# Designing a minibinder against an AP2/ERF domain-containing protein

Let's begin with an arginine. It sits on a loop of our target, an AP2/ERF domain-containing protein from Oscillatoriales, and it offers a binder both a positive charge to pair with and a long side chain to lean against. Our helical minibinder of 87 residues starts out doing both.

Here is the target: MSKEILITRGQVVIVDEQDYEELSKHKWYLIDGFAARTIKKDGKRTTVYMHRVIMDAPMGVSVYHINHNKLDNRRENLRLVKGSARMHRRPSVKHSSKYRGVYWCKDKRKWIAEIKVYKKQIRLGRFDVEKDAAVAYDEAARKYYGSLARTNFTMNNIEVVEDPSM

And here is the starting binder: DEEELERIMKKFFKKFLSRFKDYYKEIKKNPELAEFVLDRLINAFIKLWIKSGEEEGEEDDDEEFEEIAKIQELLERIFRKFLREIQ

In silico complex, binder last:
């Protein structure tokens, strides 16, 4: 059985009934798509994430959501991942393209174009020519982000605090 | 204290949004894009506010929640007002 906890910005987080009573002793807010709260520890503000509390994650160990819904905090949807392996993993190899969203696929011997839109990874295709993949990325970026798109050609860079490849 | 927080938030808001001034019309017209920008604005400010590091003691988190919830609500109101007023 599951229960919902209301958080800020009109969102709810789903938890197991067994966790509901303890978690509900506190109020939670939305940040980075997660349910979180802030405590003062050693005179400093510290962010406490609900999914980490549920799984009792030690320092250096990440918790990830199997179904990719960051507000589904049922234990069946949460998995501990060793942080050193996950944290040192790079999203692209050093021989990746200089173009945004473009990667070399060694197995297929083709360039791949991918774009991440609102937490969804979309494969745009495989290409023999690196620049063709870059153009495909730019077209998709303009489709989803319009003038805010950060493109490879005729750059309309948007100064957002985060790297879009995250 | 509340007046100072609001002043800081408005200054941050203006600086954050100034980077997008060539795109205001598109942000206004596209609800998904507006929500994306709003999420980035709120997350950026909250992270800075958490890191400000001027507090003493180890107090209950209810006070922190109320401040964070108020900040999120106020930034959203400022953002929505801004979108209504641009042409």

The structures and the changes in binding that follow are all computed predictions, not measurements.

That arginine is the target's Arg45. The binder's third and fourth helices cover it and the surface around the target's Arg9, Tyr29 and Ile31, while other parts of the binder reach toward the target's Tyr118 and Leu148. Every edit is made in the binder, and each mutant is built on the running best and compared with it.

Mutant 1. Glu32 to Gln with Lys47 to Ile is predicted to be damaging. Both sit in the third helix. Position 32 lets go of the target's Tyr118, and position 47 trades a salt bridge with the target's Asp32 for a faint touch on its Ile31. The pose shifts, and the binder's Arg40 takes over the pairing with that aspartate, apparently without making up the loss.

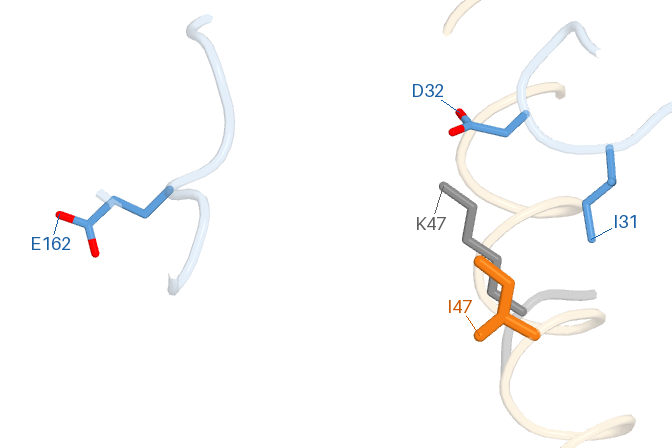
Lys47 to Ile near the target's Ile31, Asp32 and Glu162, with the old side chain gray, the new one orange and target residues blue. Dashes in these pictures mark polar contacts in a single prediction; a bond that most other predictions lack is treated as absent in the text.

Mutant 2. For Ile42 to Arg with Ser52 to Ala, also in the third helix, the prediction is damaging. Ile42 rests against the target's Arg9, so an arginine here brings two positive charges together, a plausible source of repulsion. Ala52 drops a marginal contact with the target's Arg45, and as the pose moves, the binder's Trp49 and Ile50 stop packing there too.

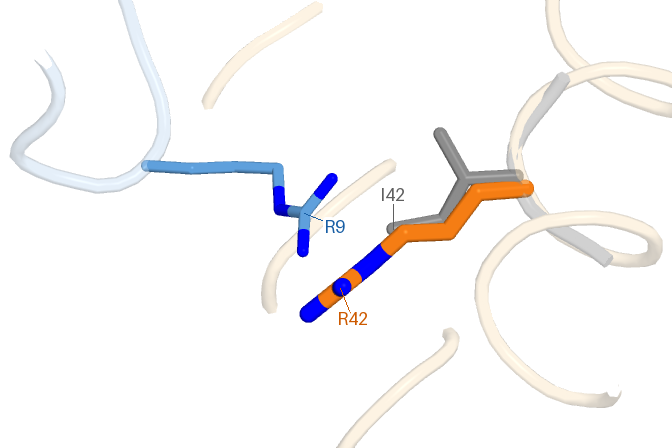
Ile42 to Arg beside the target's Arg9.

Mutant 3. Glu67 to Ala, in the fourth helix, is predicted to be advantageous and gives us a new running best. The glutamate only grazes the target's Arg45, and the alanine has no lasting contact. The binder's Gln72 now leans on the target's Arg9. Alanine's preference for helices may help, but the contacts explain little.

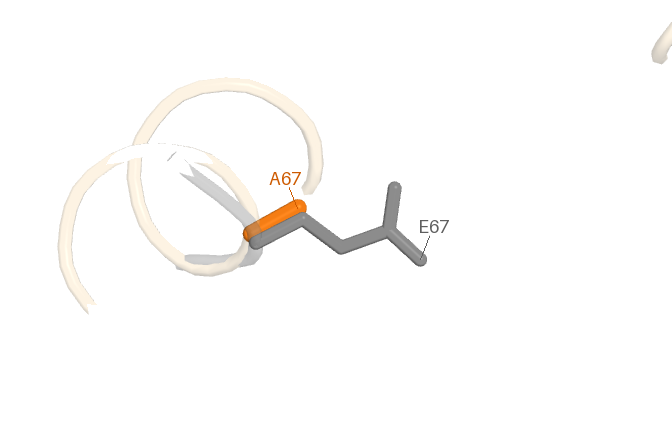
Glu67 to Ala, with the old binder overlaid on the new pose and no target residue near enough to draw.

Mutant 4. Gly53 to Val, late in the third helix, is predicted to be tolerated, with no clear gain. The valine packs against the target's Arg45 and makes a backbone hydrogen bond to it. But the pose shifts and the binder's Glu64 stops packing on that arginine, so the changes may cancel. We keep the glycine.

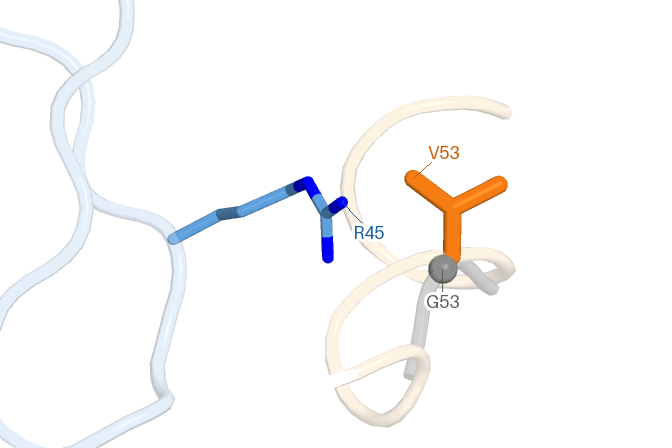
Gly53 to Val near the target's Arg45, with the old binder overlaid on the new pose.

Mutant 5. Glu32 to Gln with Glu58 to Asp comes out neutral in the prediction. Gln32 settles against the target's Tyr118, which the glutamate now only brushes, and Asp58, in a loop, hydrogen-bonds to the backbone of the target's Asp42. Neither is kept. Since Gln32 is tolerated here, we might suspect the loss of Lys47 in mutant 1, though the backgrounds differ.

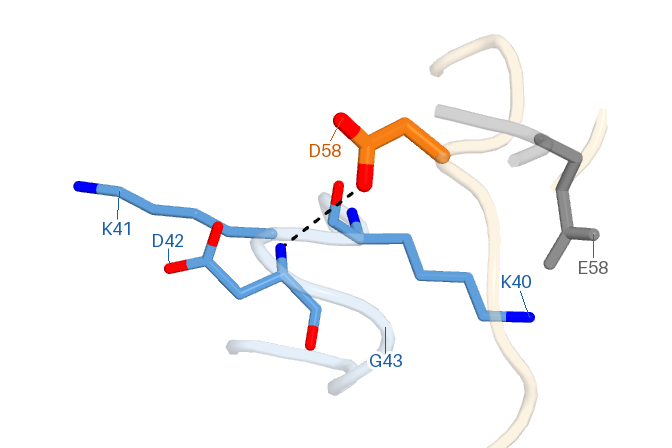
Glu58 to Asp near the target's Lys40, Lys41, Asp42 and Gly43, with the old binder overlaid on the new pose.

Mutant 6. Take Glu26 to Ser with Leu33 to Ile, and predicted binding hardly moves. Ser26, in the second helix, skims the target's Tyr145 and Gly146. Ile33, in the third, lies against the target's Tyr144 and Tyr145, where leucine barely reaches the former. The extra packing brings no net benefit.

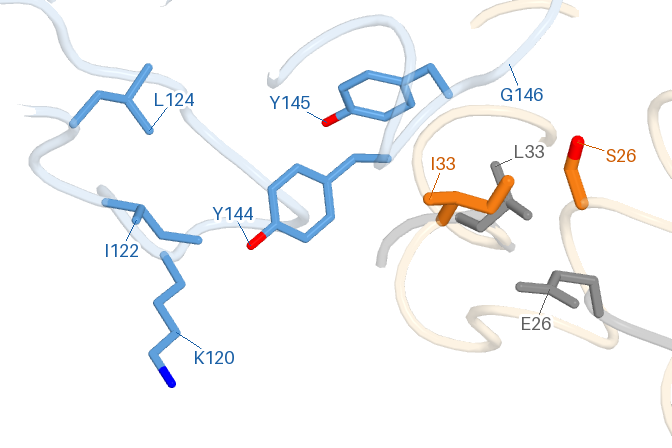
Leu33 to Ile and Glu26 to Ser near the target's Tyr144, Tyr145 and Gly146.

Mutant 7. Arg19 to Gln with Glu66 to Asp is predicted to be tolerated, leaving the running best unchanged. Position 19, in the first helix, has no steady partner either way. In the fourth helix, the shorter Asp66 loses the salt bridge to the target's Lys27, which suggests that this bridge is dispensable.

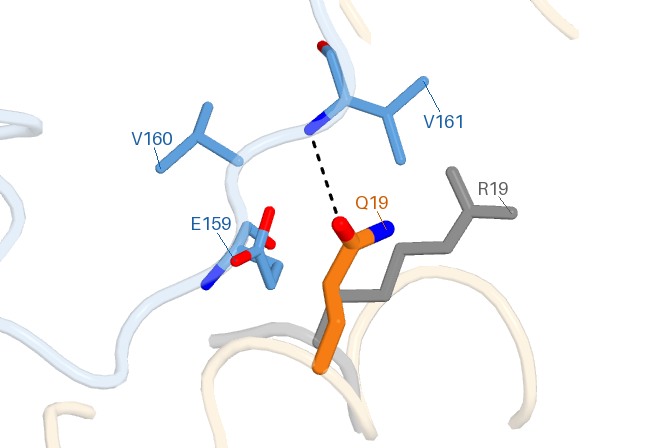
Arg19 to Gln near the target's Glu159, Val160 and Val161, with the old binder overlaid on the new pose.

Mutant 8. Glu32 to Val with Glu64 to Val is predicted to be strongly advantageous, and both edits go forward. The pose shifts, and position 32 goes from brushing the target's Tyr118 to nestling against its Val117, Tyr118 and Tyr145. Val64, in the fourth helix, stays on the target's Thr38 but gives up packing and a salt bridge with its Arg45. Burying a charge is costly, so valine may suit these spots better, though we cannot divide the credit.

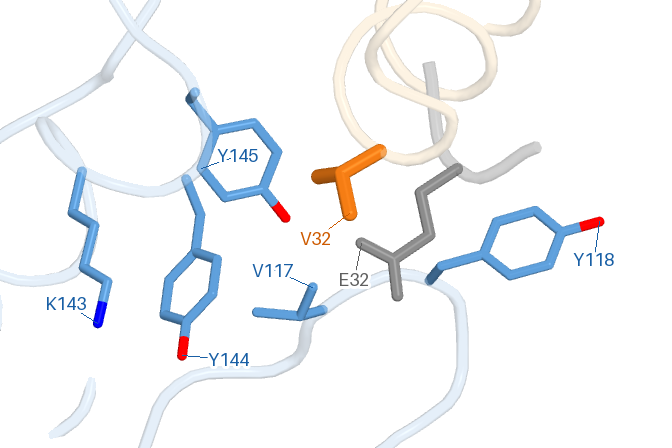
Glu32 to Val among the target's Val117, Tyr118, Tyr144 and Tyr145.

Mutant 9. Glu76 to Asp has a neutral predicted effect. This fourth-helix glutamate scarcely reaches the target's Arg9, and the aspartate falls short altogether, so there seems little to lose.

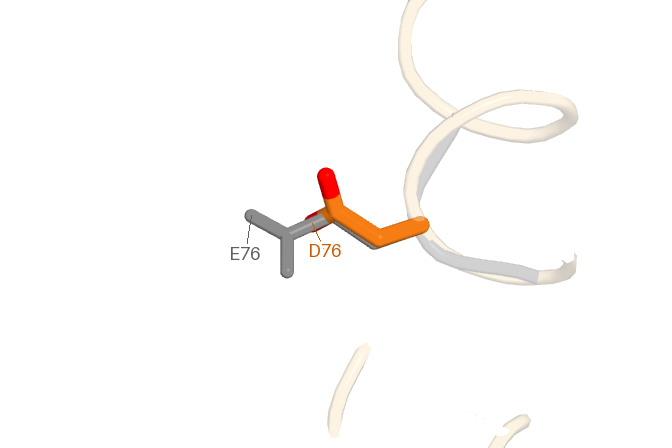
Glu76 to Asp, with the old binder overlaid on the new pose and no target residue near enough to draw.

Mutant 10. With Phe36 to Arg and Asn43 to Asp, both in the third helix, the prediction is advantageous, and the pair joins the running best. Phe36 packs against the target's Tyr145 and Arg150; the arginine keeps only the tyrosine but adds a hydrogen bond to it. Asp43 retains contact with the target's Ile31 and the backbone of its Asp32, but replaces a side-chain hydrogen bond to that aspartate with a nearby like charge. Arg36 looks chemically more helpful, yet neither edit is tested alone.

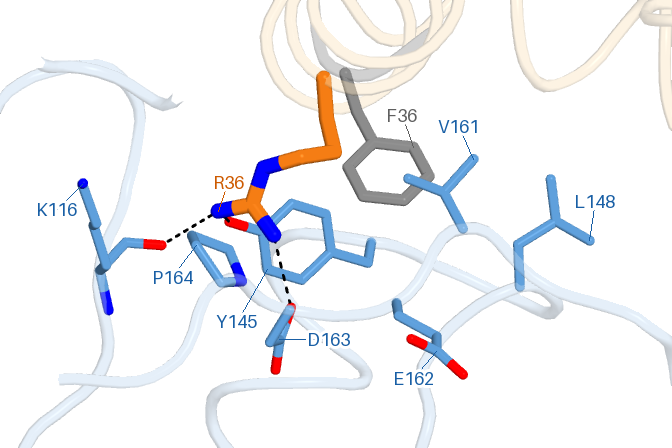
Phe36 to Arg near the target's Lys116, Tyr145, Leu148 and Asp163.

Mutant 11. Glu59 to Lys is predicted to be tolerated, without improvement. The charge reversal breaks a salt bridge with the target's Arg45, leaving only a glancing contact. Perhaps a bridge from a loop, easily replaced by water, is worth little.

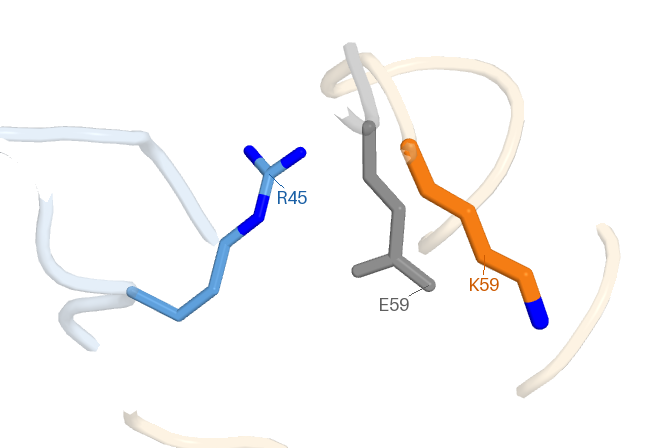
Glu59 to Lys beside the target's Arg45.

Mutant 12. Tyr23 to Glu makes no clear difference to predicted binding. This loop position loses its packing on the target's Ser147 and Leu148, and the binder's Glu26 and Asn30 lose hydrogen bonds nearby. The contacts do not explain why this costs so little.

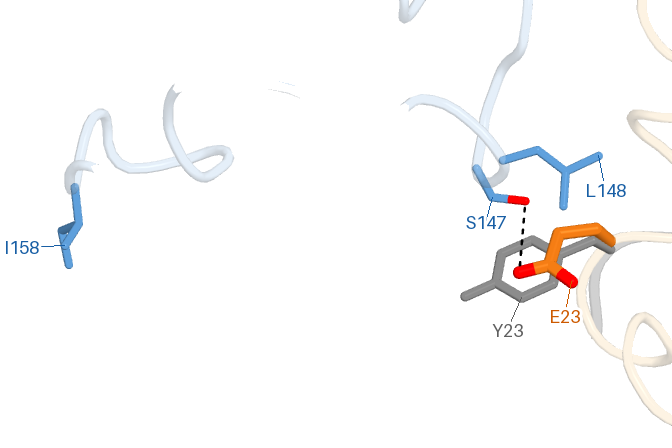
Tyr23 to Glu near the target's Ser147, Leu148 and Ile158.

Mutant 13. For Glu58 to Asp with Glu73 to Lys, the prediction is neutral. Asp58 just brushes the target's Lys40, where the glutamate has no regular partner, and position 73, in the fourth helix, stays out of contact. The interface is much as before.

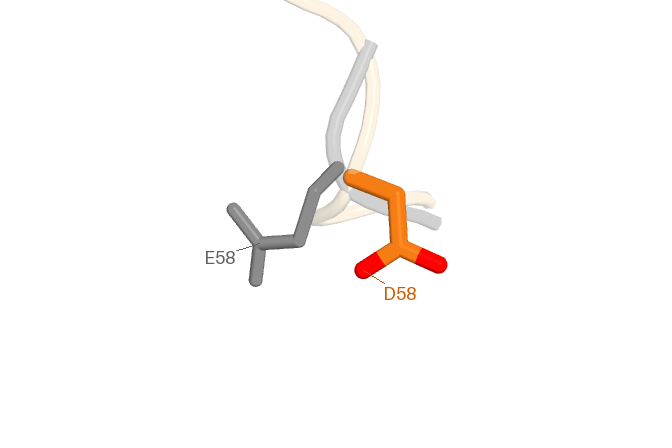
Glu58 to Asp, with no target residue near enough to draw.

Mutant 14. Glu54 to Asp, in the same loop as position 58, is predicted to be tolerated but no better. It keeps its contact with the target's Lys44 and adds a hydrogen bond to the backbone of its Arg45. Meanwhile the binder's Val32 slips off the target's Val117, possibly offsetting the gain.

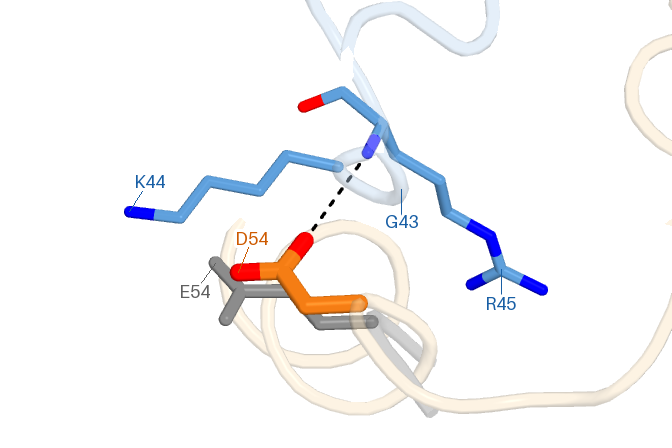
Glu54 to Asp beside the target's Gly43, Lys44 and Arg45.

Mutant 15. Asp62 to Glu with Glu76 to Asp, both in the fourth helix, leaves predicted binding about level. The longer Glu62 reaches the target's Lys27 to form a salt bridge, while Asp76 loses a faint touch on its Arg9. As in mutant 7, pairing with this lysine seems to matter little.

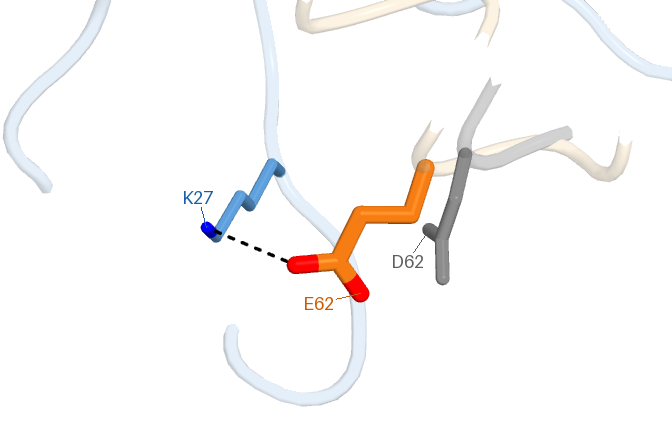
Asp62 to Glu beside the target's Lys27.

Mutant 16. Arg40 to Lys with Trp49 to Tyr, in the third helix, is predicted to be neutral. Lys40 comes near the like charge of the target's Arg150, where the arginine has no steady contact. Tyr49 preserves the packing and backbone hydrogen bond with the target's Arg45, so either aromatic ring appears to serve.

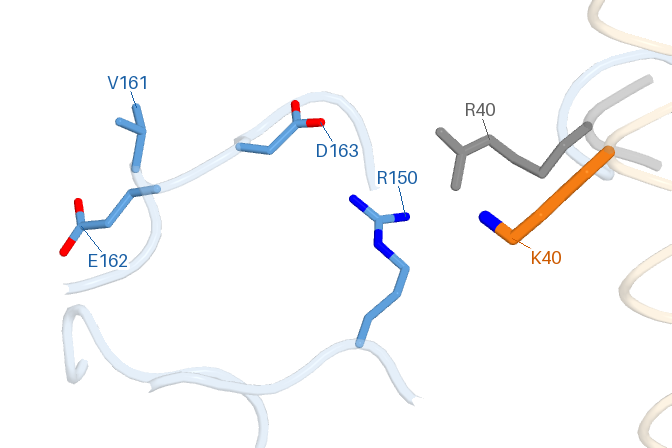
Arg40 to Lys near the target's Arg150, Val161, Glu162 and Asp163.

Mutant 17. Val32 to Ile with Glu35 to Leu is tolerated in the prediction, and the running best stands. Ile32 leaves the target's Val117 and Tyr145 and only skims its Tyr118, which neighboring Leu35 abandons. The binder's Phe20 gains packing on the target's Ile158, perhaps in compensation.

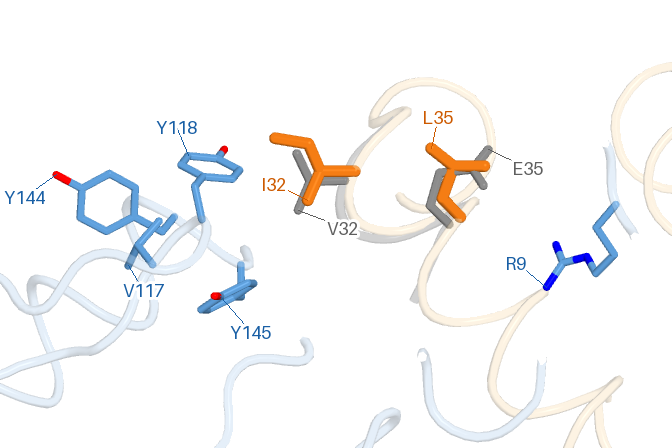
Val32 to Ile and Glu35 to Leu near the target's Val117, Tyr118, Tyr144 and Tyr145.

Mutant 18. Arg19 to Tyr with Ile50 to Trp is predicted to be severely damaging. Position 19 again makes no steady contact. In the third helix, Ile50 rests on the target's Arg45, and tryptophan extends to its Tyr29 and Thr38 as well. But the binder's Asp43 and Lys47 come off the target's Ile31, and its Glu66 loses the target's Lys27. The bulky ring may wedge the interface apart, although this pair cannot isolate it.

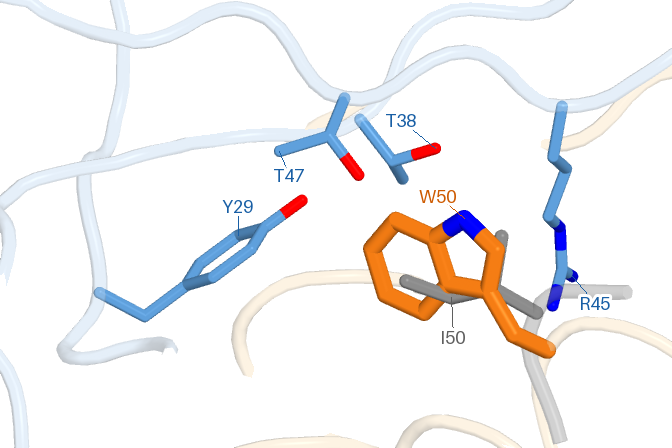
Ile50 to Trp among the target's Tyr29, Thr38, Arg45 and Thr47.

The overall best, then, is mutant 10, which carries Glu32 to Val, Phe36 to Arg, Asn43 to Asp, Glu64 to Val and Glu67 to Ala. It is predicted to bind far better than the start, with a confidently modelled interface.

Its sequence is: DEEELERIMKKFFKKFLSRFKDYYKEIKKNPVLAERVLDRLIDAFIKLWIKSGEEEGEEDDDEVFEAIAKIQELLERIFRKFLREIQ

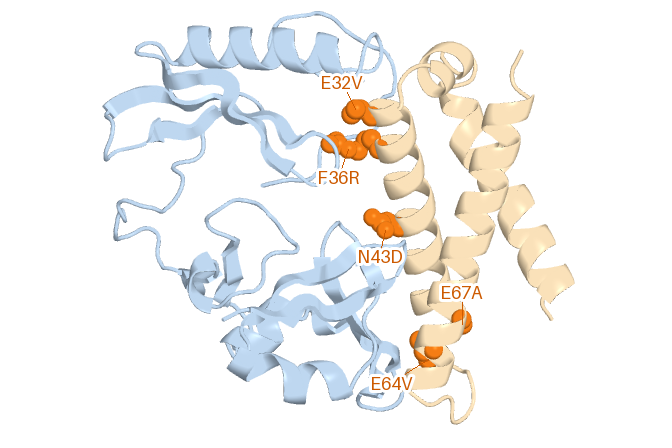
The final complex, with the target pale blue, the binder pale orange and the side chains that differ from the start as orange spheres.

So what does this target want? The predictions favor modest nonpolar side chains at binder positions 32 and 64, against the target's Val117, Tyr145 and Thr38, along with alanine at 67 and the pairing of Arg36 with Asp43. At the target's Arg45, they favor an aromatic ring from position 49 and isoleucine from 50. Near the target's Arg9 and Asp32, they favor keeping the binder's Ile42 and Lys47. The binder's Asp39, Ile46, Phe65, Ile68 and Gln72 also carry the modelled interface, though no mutant tests them.

The predictions argue against a positive charge facing the target's Arg9 and against great bulk at binder position 50, bearing in mind that both lessons come from paired edits. They also give little reason to chase extra contacts from the loops or salt bridges to the target's Lys27.